The target was an Inovirus Gp2 family protein from Vibrio.

Target sequence: MIITGGYFLLSKQPNLDNRCRSFPPETMKKHQTNSPFIRHRDRVYKVNSGPQKPIFTHQLRKILEQLDALESHHYRVLVVLFNLHMPFYTIGNQVMTKFLNKVRYDLSKHYKLTRLGYTWCRERNNADNQHYHFVLMIDGSKVQHPKKLLRILREIWYACSNGGHLQRLNNCFYLLKRGDEMVRAEVTYRISYLAKVNTKQSREGLTNDYGCSRLKSVGQ

Starting minibinder sequence: MKISRKDREDIELMALITELRQAVRAGDTARARQVLREIADHKEAHPDNVERFFPEVLAIVME

Predicted structure:
């Protein structure tokens, strides 16, 4: 169920729930910060930003709201970070829609997940090296360690991308328990990277290089 | 991949600043005093990092 209806503009009825919406408001990516510190709600965080590494404040807020939403529903949240590599270049990011649709379906069946939190961004530092940074946030009571999960994700990506590969990262997962402020702060630092400003060769208005789930917190 | 020592020290300081902000907003004077002590201890252990960021951090906290 999703925007494929999902569909970018035509019949435009965005009802659907857990759809991936990959295009931003066209004018609202403008706010940036170079500060290595930000406030989000009642917390102050160190983030992966600095003078040469600006981040989009609206994108960062979306990412942190998704982490908050997962924590509001689940005592334990598994946060998994990995990179996805295409075997060839494409102008758009339709592969991410395919990947997310299949991931949602397969993980809900295999792990009985009721919610899928995610964020991703596309790296455009090299025209021949299309890859994505991806963060998955899911119920840590249903999945406690990432080995089998990453194997499933790698197989889905290989199929969706026609031969691409999933790159595992060192220290690629966190189990965030509610109330663990140190782990939350560390996770926030790591996932803030996905709000980084893409500095070159973006075709503004042609593609959306950022994705983020739209889960609501408990009580919203 | 790996969080640098200096970044980890900054992450730790921000968690303490968060706790201070929460304690002050709750009117929990005893907890606020305890957290201020922990911040002072962190400054003694990591003097180069705390001085560098304090004005910026203070501005964020005061918002």
């Amino acid at each position: 169920m999703i925007i494929t209806g999902g569909y970018f503009l035509l019949s435009k009825q965005p009802n659907l729930d857990n759809r991936c919406r990959s295009f931003p408001p066209e004018t609202m990516k403008k706010h940036q910060t170079n500060s290595p510190f930000i406030r989000h709600r009642d917390r102050v965080y160190k983030v992966n930003s600095g003078p040469q590494k600006p981040i989009f404040t609206h994108q960062l807020r979306k990412i942190l709201e998704q982490l908050d939403a997962l924590e509001s529903h689940h005592y334990r949240v598994l946060v998994v970070l990995f990179n996805l590599h295409m075997p060839f270049y494409t102008i758009g990011n339709q592969v991410m829609t395919k990947f997310l649709n299949k991931v949602r379906y397969d993980l809900s069946k295999h792990y009985k997940l009721t919610r899928l939190g995610y964020t991703w961004c596309r790296e455009r530092n090299n025209a021949d090296n299309q890859h994505y940074h991806f963060v998955l946030m899911i119920d840590g009571s249903k999945v406690q360690h990432p080995k089998k999960l990453l194997r499933i994700l790698r197989e889905i990506w290989y199929a969706c991308s026609n031969g691409g590969h999933l790159q595992r990262l060192n220290n690629c997962f966190y189990l965030l328990k509610r109330g663990d402020e140190m782990v939350r702060a560390e996770v926030t630092y790591r996932i803030s990277y996905l709000a980084k400003v893409n500095t070159k060769q973006s075709r503004e208005g042609l593609t959306n290089d950022y994705g983020c789930s739209r889960l609501k917190s408990v009580g919203q | 991949m790996k969080i640098s020592r200096k970044d980890r020290e900054d992450i730790e300081l921000m968690a303490l600043i968060t706790e201070l902000r929460q304690a002050v907003r709750a009117g929990d004077t005893a907890r606020a005093r305890q957290v201020l002590r922990e911040i002072a201890d962190h400054k003694e252990a990591h003097p180069d990092n705390v001085e560098r960021f304090f004005p910026e951090v203070l501005a964020i906290v005061m918002e």

Every structure and binding outcome here was computed, and none was measured.

The first variant put lysine in place of the binder's Ile11 and histidine in place of its Phe53. Ile11, in helix 1, lay against the target's Lys46, Met182, Ala185 and Tyr189, while Phe53, in helix 3, had no consistent contact. Predicted affinity fell sharply, and the starting sequence remained the working design. The variant could not be placed reliably on the target. Burying a charge in a largely nonpolar site beside the target's Lys46 was the likelier cause, although the two changes were not separated.

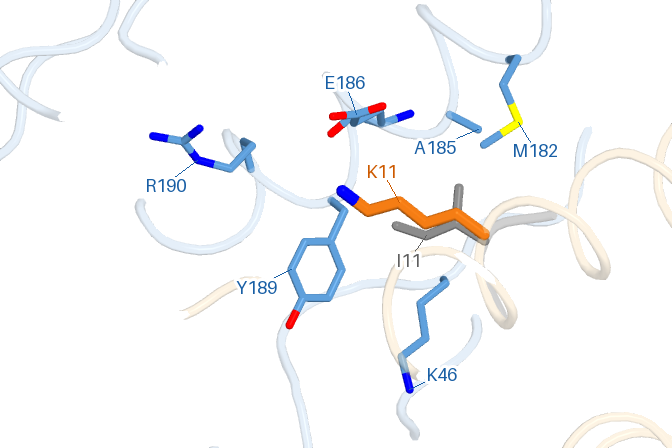
Lysine (orange) in place of Ile11 (gray), overlaid on the earlier pose, with target residues Lys46, Met182, Ala185, Glu186, Tyr189 and Arg190 in blue. These views use one predicted model apiece and draw its polar contacts as dashes; the description keeps to bonds found in a majority of the models.

Next came aspartate in place of Glu63, the binder's C-terminal residue, which formed a salt bridge with the target's Arg39. Predicted binding was essentially unchanged, and glutamate stayed. The shorter acid made the same bridge, suggesting that either length could reach.

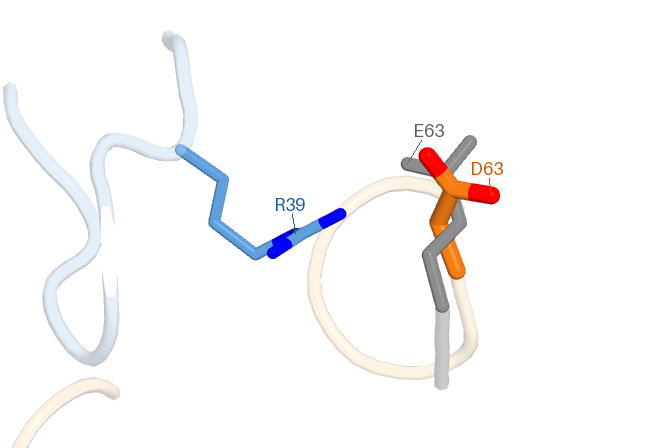
Aspartate in place of Glu63, with target Arg39.

Tyrosine in place of Ile11 again altered the binder side chain between the target's Lys46, Met182, Ala185 and Tyr189. Predicted affinity was far lower, so the change was dropped. No dependable bound structure emerged. Since tyrosine is uncharged, its bulky ring probably did not fit the space that isoleucine filled.

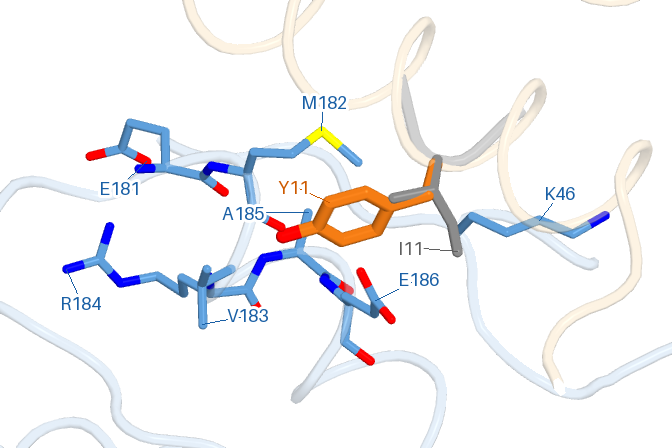
Tyrosine in place of Ile11, overlaid on the earlier pose, with target Lys46 and Glu181 through Glu186.

Another variant had lysine in place of Met14, a helix 1 residue resting on the target's Phe37, Val44, Tyr45 and Lys46. This was expected to hurt binding badly and was not kept. The binder's placement became uncertain. Lysine is about as long as methionine, so its charge was the likely problem on this mostly hydrophobic patch.

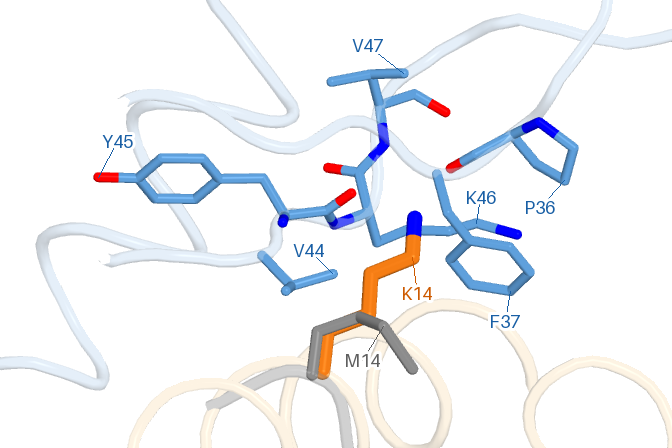
Lysine in place of Met14, overlaid on the earlier pose, with target residues including Phe37, Val44, Tyr45 and Lys46.

Threonine in place of Glu12 was then combined with leucine in place of Met14. Glu12, also in helix 1, touched the target's Met182, and Met14 covered the strand patch around its Phe37. Predicted binding improved, and this became the working design. Both new residues kept their predecessors' partners, but the binder shifted. Its Ala15 now met the target's Met182, and its Thr18 and Glu19 reached Glu181. It lost hydrogen bonds from Thr18 to the target's Val44 backbone and from Gln22 to the target's Asp42, and its Val57 left Phe37. Branched leucine may have seated the helix better, or removing an acid near the target's Met182 may have helped, but neither change was tested alone.

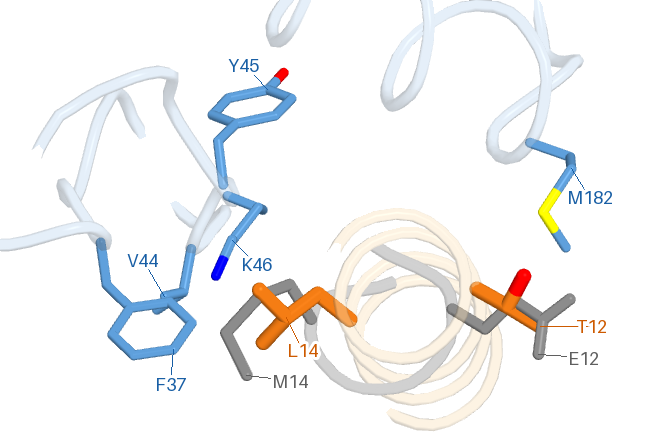
Leucine in place of Met14 and threonine in place of Glu12, with target Phe37, Val44, Tyr45, Lys46 and Met182.

In the binder's N-terminal loop, proline went in place of Ser4, which had no lasting contact with the target. Predicted affinity hardly moved, and serine was retained. The proline only grazed the target's Tyr189, apparently too lightly to matter.

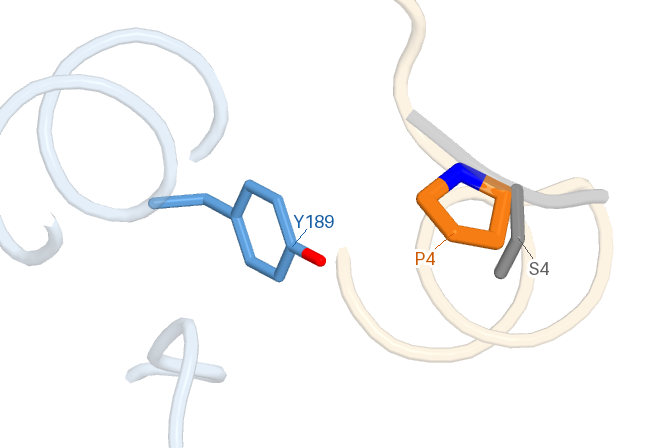
Proline in place of Ser4, with target Tyr189.

Methionine in place of Glu19 changed a helix 1 residue that lay against the target's Glu181. Predicted affinity rose, and Met19 joined the working design. It still touched Glu181, and the binder's Leu16 gained a contact with the target's Met182. The change probably relieved repulsion between two acids while keeping a long side chain for packing.

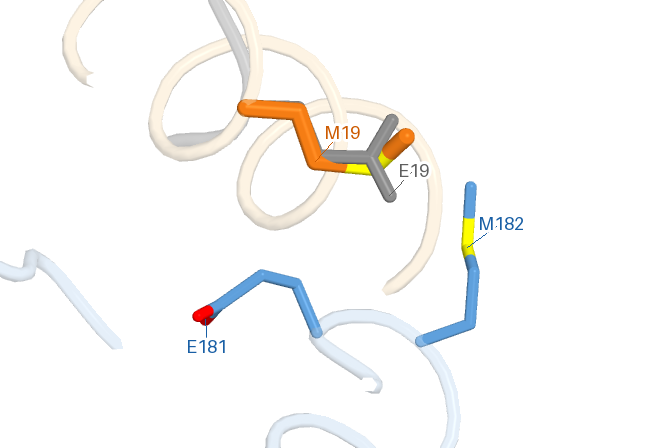
Methionine in place of Glu19, with target Glu181 and Met182.

One helical turn along, asparagine was tried in place of Gln22, which by now both leaned on the target's Glu181 and hydrogen-bonded to it. Predicted binding stayed about level, so glutamine remained. Asparagine kept the hydrogen bond without the packing, which implied that the packing contributed little.

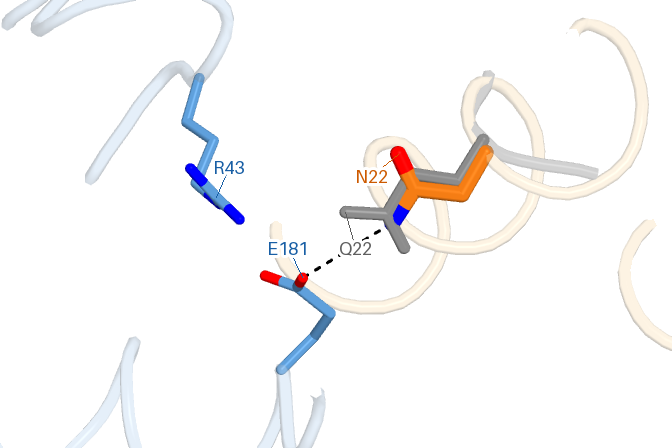
Asparagine in place of Gln22, with target Arg43 and Glu181.

Histidine in place of Phe53 returned as a single change, now in a design where that binder ring touched the target's Phe37. There was no appreciable difference in predicted affinity, and the change was not adopted. Histidine preserved the contact, and the binder's Met1 picked up one with the target's Tyr193. Either ring seemed adequate, which pointed further toward Lys11 as the trouble in the first variant, though the background differed.

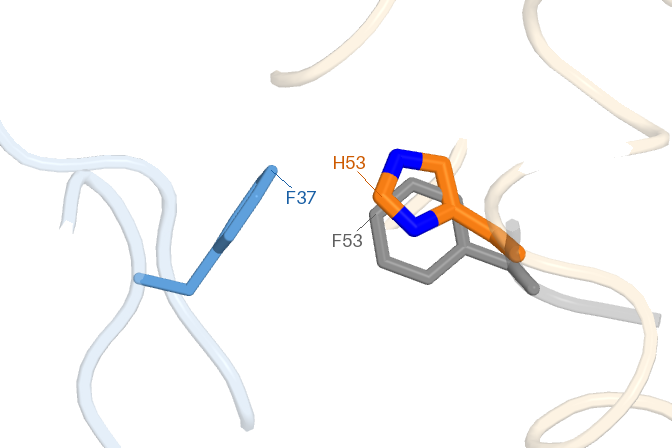
Histidine in place of Phe53, with target Phe37.

The following variant carried leucine in place of Ile3, a binder loop residue nestled against the target's Glu186, Tyr189 and Arg190. Predicted binding was reduced, and isoleucine stayed. Leucine reached Glu186 and Tyr189 but not Arg190. As the two side chains are isomers, the position of the branch probably mattered.

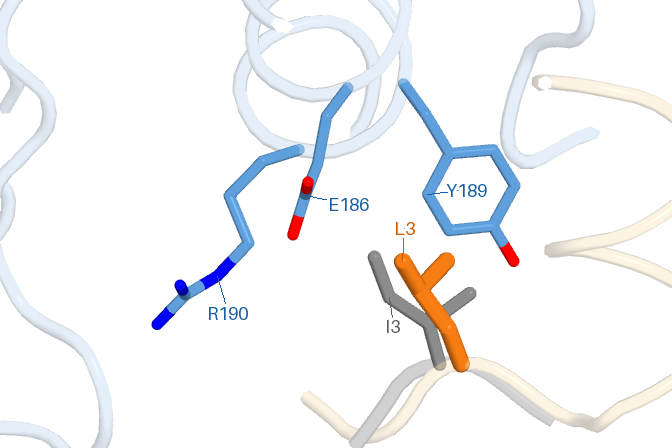
Leucine in place of Ile3, with target Glu186, Tyr189 and Arg190.

Glutamine in place of Met19 was paired with asparagine in place of Gln22. Both old residues touched the target's Glu181, and Gln22 also hydrogen-bonded to it. Predicted affinity was much the same, leaving the working design as it was. Gln19 packed against Glu181 and Asn22 supplied the hydrogen bond. This fitted the idea that losing the negative charge at position 19 counted for more than methionine itself.

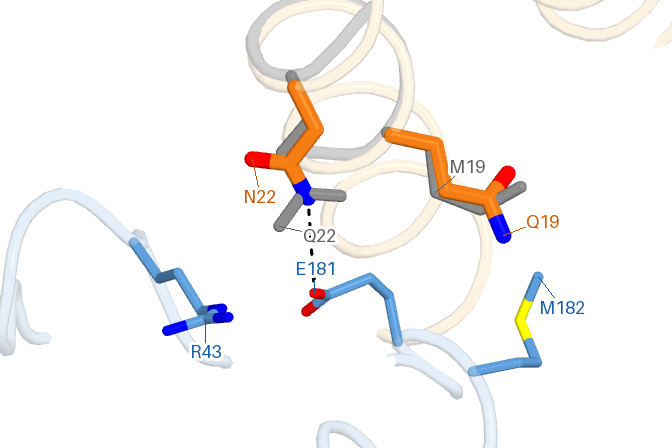
Glutamine in place of Met19 and asparagine in place of Gln22, with target Arg43, Glu181 and Met182.

Histidine in place of Ile3 then came together with glycine in place of Ile11. The two isoleucines shared the target's Glu186 and Tyr189, with Ile3 also touching Arg190 and Ile11 also touching Lys46 and Ala185. Predicted affinity fell steeply, and both changes were discarded. The modelling gave no trustworthy arrangement of the complex. Glycine would leave a cavity and loosen the helix, and histidine would make a hydrophobic contact more polar, so either could have contributed.

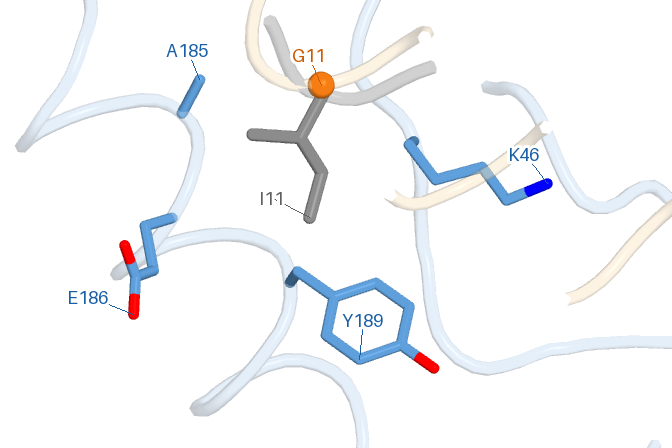
Glycine in place of Ile11, overlaid on the earlier pose, with target Lys46, Ala185, Glu186 and Tyr189.

Within helix 1, glutamate in place of Asp7 accompanied serine in place of Thr18. Asp7 sat against the target's Lys46 and Tyr189, making a salt bridge to the former and a hydrogen bond to the latter. Thr18 touched the target's Arg43 and Glu181. The pair lowered predicted affinity and was not carried forward. Glu7 kept the packing and the hydrogen bond but lost the salt bridge. Ser18 kept both neighbours, while the binder's Ala15 and Leu16 parted from the target's Glu181 and Met182, respectively. The longer acid may have misplaced its charge, or serine may have supported the helix less well.

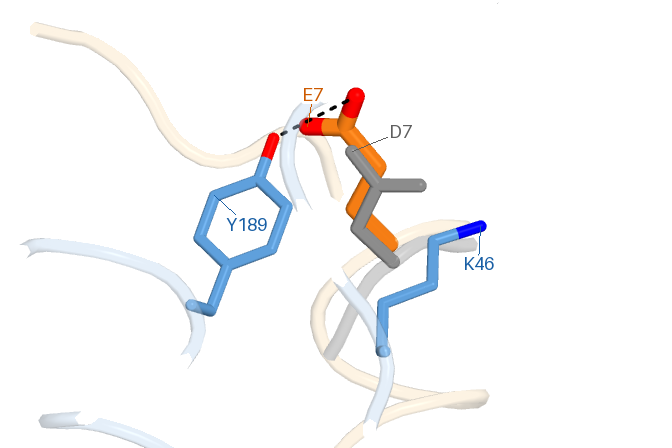
Glutamate in place of Asp7, with target Lys46 and Tyr189.

Proline in place of Ser4 was tried again, now alongside Met19, with the loop serine still lacking a regular target partner. Predicted affinity was higher, and the variant became the working design. Pro4 again only brushed the target's Tyr189. Elsewhere, the binder's Leu14 gained the target's Leu10, and its Arg52 met the target's Phe8 through packing and a hydrogen bond between their backbones. Proline may have stiffened the loop, but its own contacts did not explain why it had been neutral earlier.

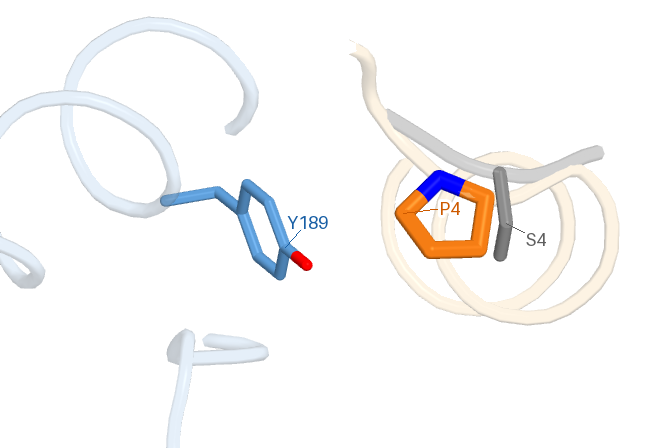
Proline in place of Ser4, with the previous binder overlaid on the new pose beside target Tyr189.

Alanine in place of Thr18 shortened the binder side chain lying against the target's Arg43 and Glu181. Predicted binding was greatly reduced, so threonine was kept. The variant had no well-defined position on the target. Serine had preserved both contacts in a variant with a milder loss, so the hydroxyl or simply some bulk beyond alanine may have mattered. Thr18 made no hydrogen bond to the target in the working design, and the size of the loss remained unexplained.

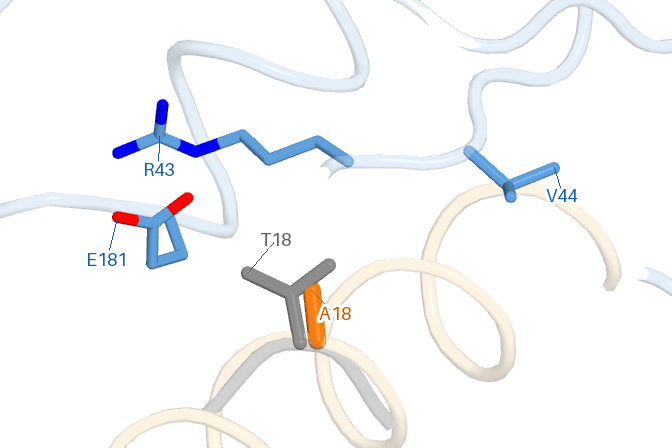
Alanine in place of Thr18, overlaid on the earlier pose, with target Arg43, Val44 and Glu181.

The best design overall carried Pro4, Thr12, Leu14 and Met19. Its predicted binding was much improved over the start, and its interface was modelled with confidence.

Final sequence: MKIPRKDREDITLLALITMLRQAVRAGDTARARQVLREIADHKEAHPDNVERFFPEVLAIVME

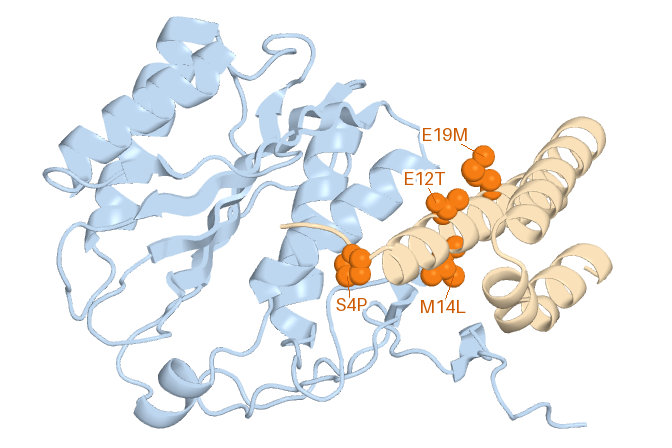
The final complex, with the target pale blue, the binder pale orange and the side chains that differ from the start as orange spheres.

The predictions favored a binder anchored by hydrophobic side chains of moderate size on helix 1: isoleucine at position 11, between the target's Lys46 and its helix around Ala185 and Tyr189, and leucine at 14, on the target's Phe37 and Val44 through Lys46. Leu14 was favored together with Thr12, beside the target's Met182. Around this core they favored isoleucine at binder position 3, threonine at 18 and an uncharged residue at 19 facing the target's Glu181. Aspartate at 7, bridging to the target's Lys46, was probably also preferred, and proline at 4 was expected to help only in the design containing Met19. Binder positions 22, 53 and 63 tolerated similar side chains. The predictions argued most strongly against lysine at 14, tyrosine at 11 and alanine at 18, and more mildly against leucine at 3. Lysine or glycine at 11, seen only in paired changes, also looked best avoided.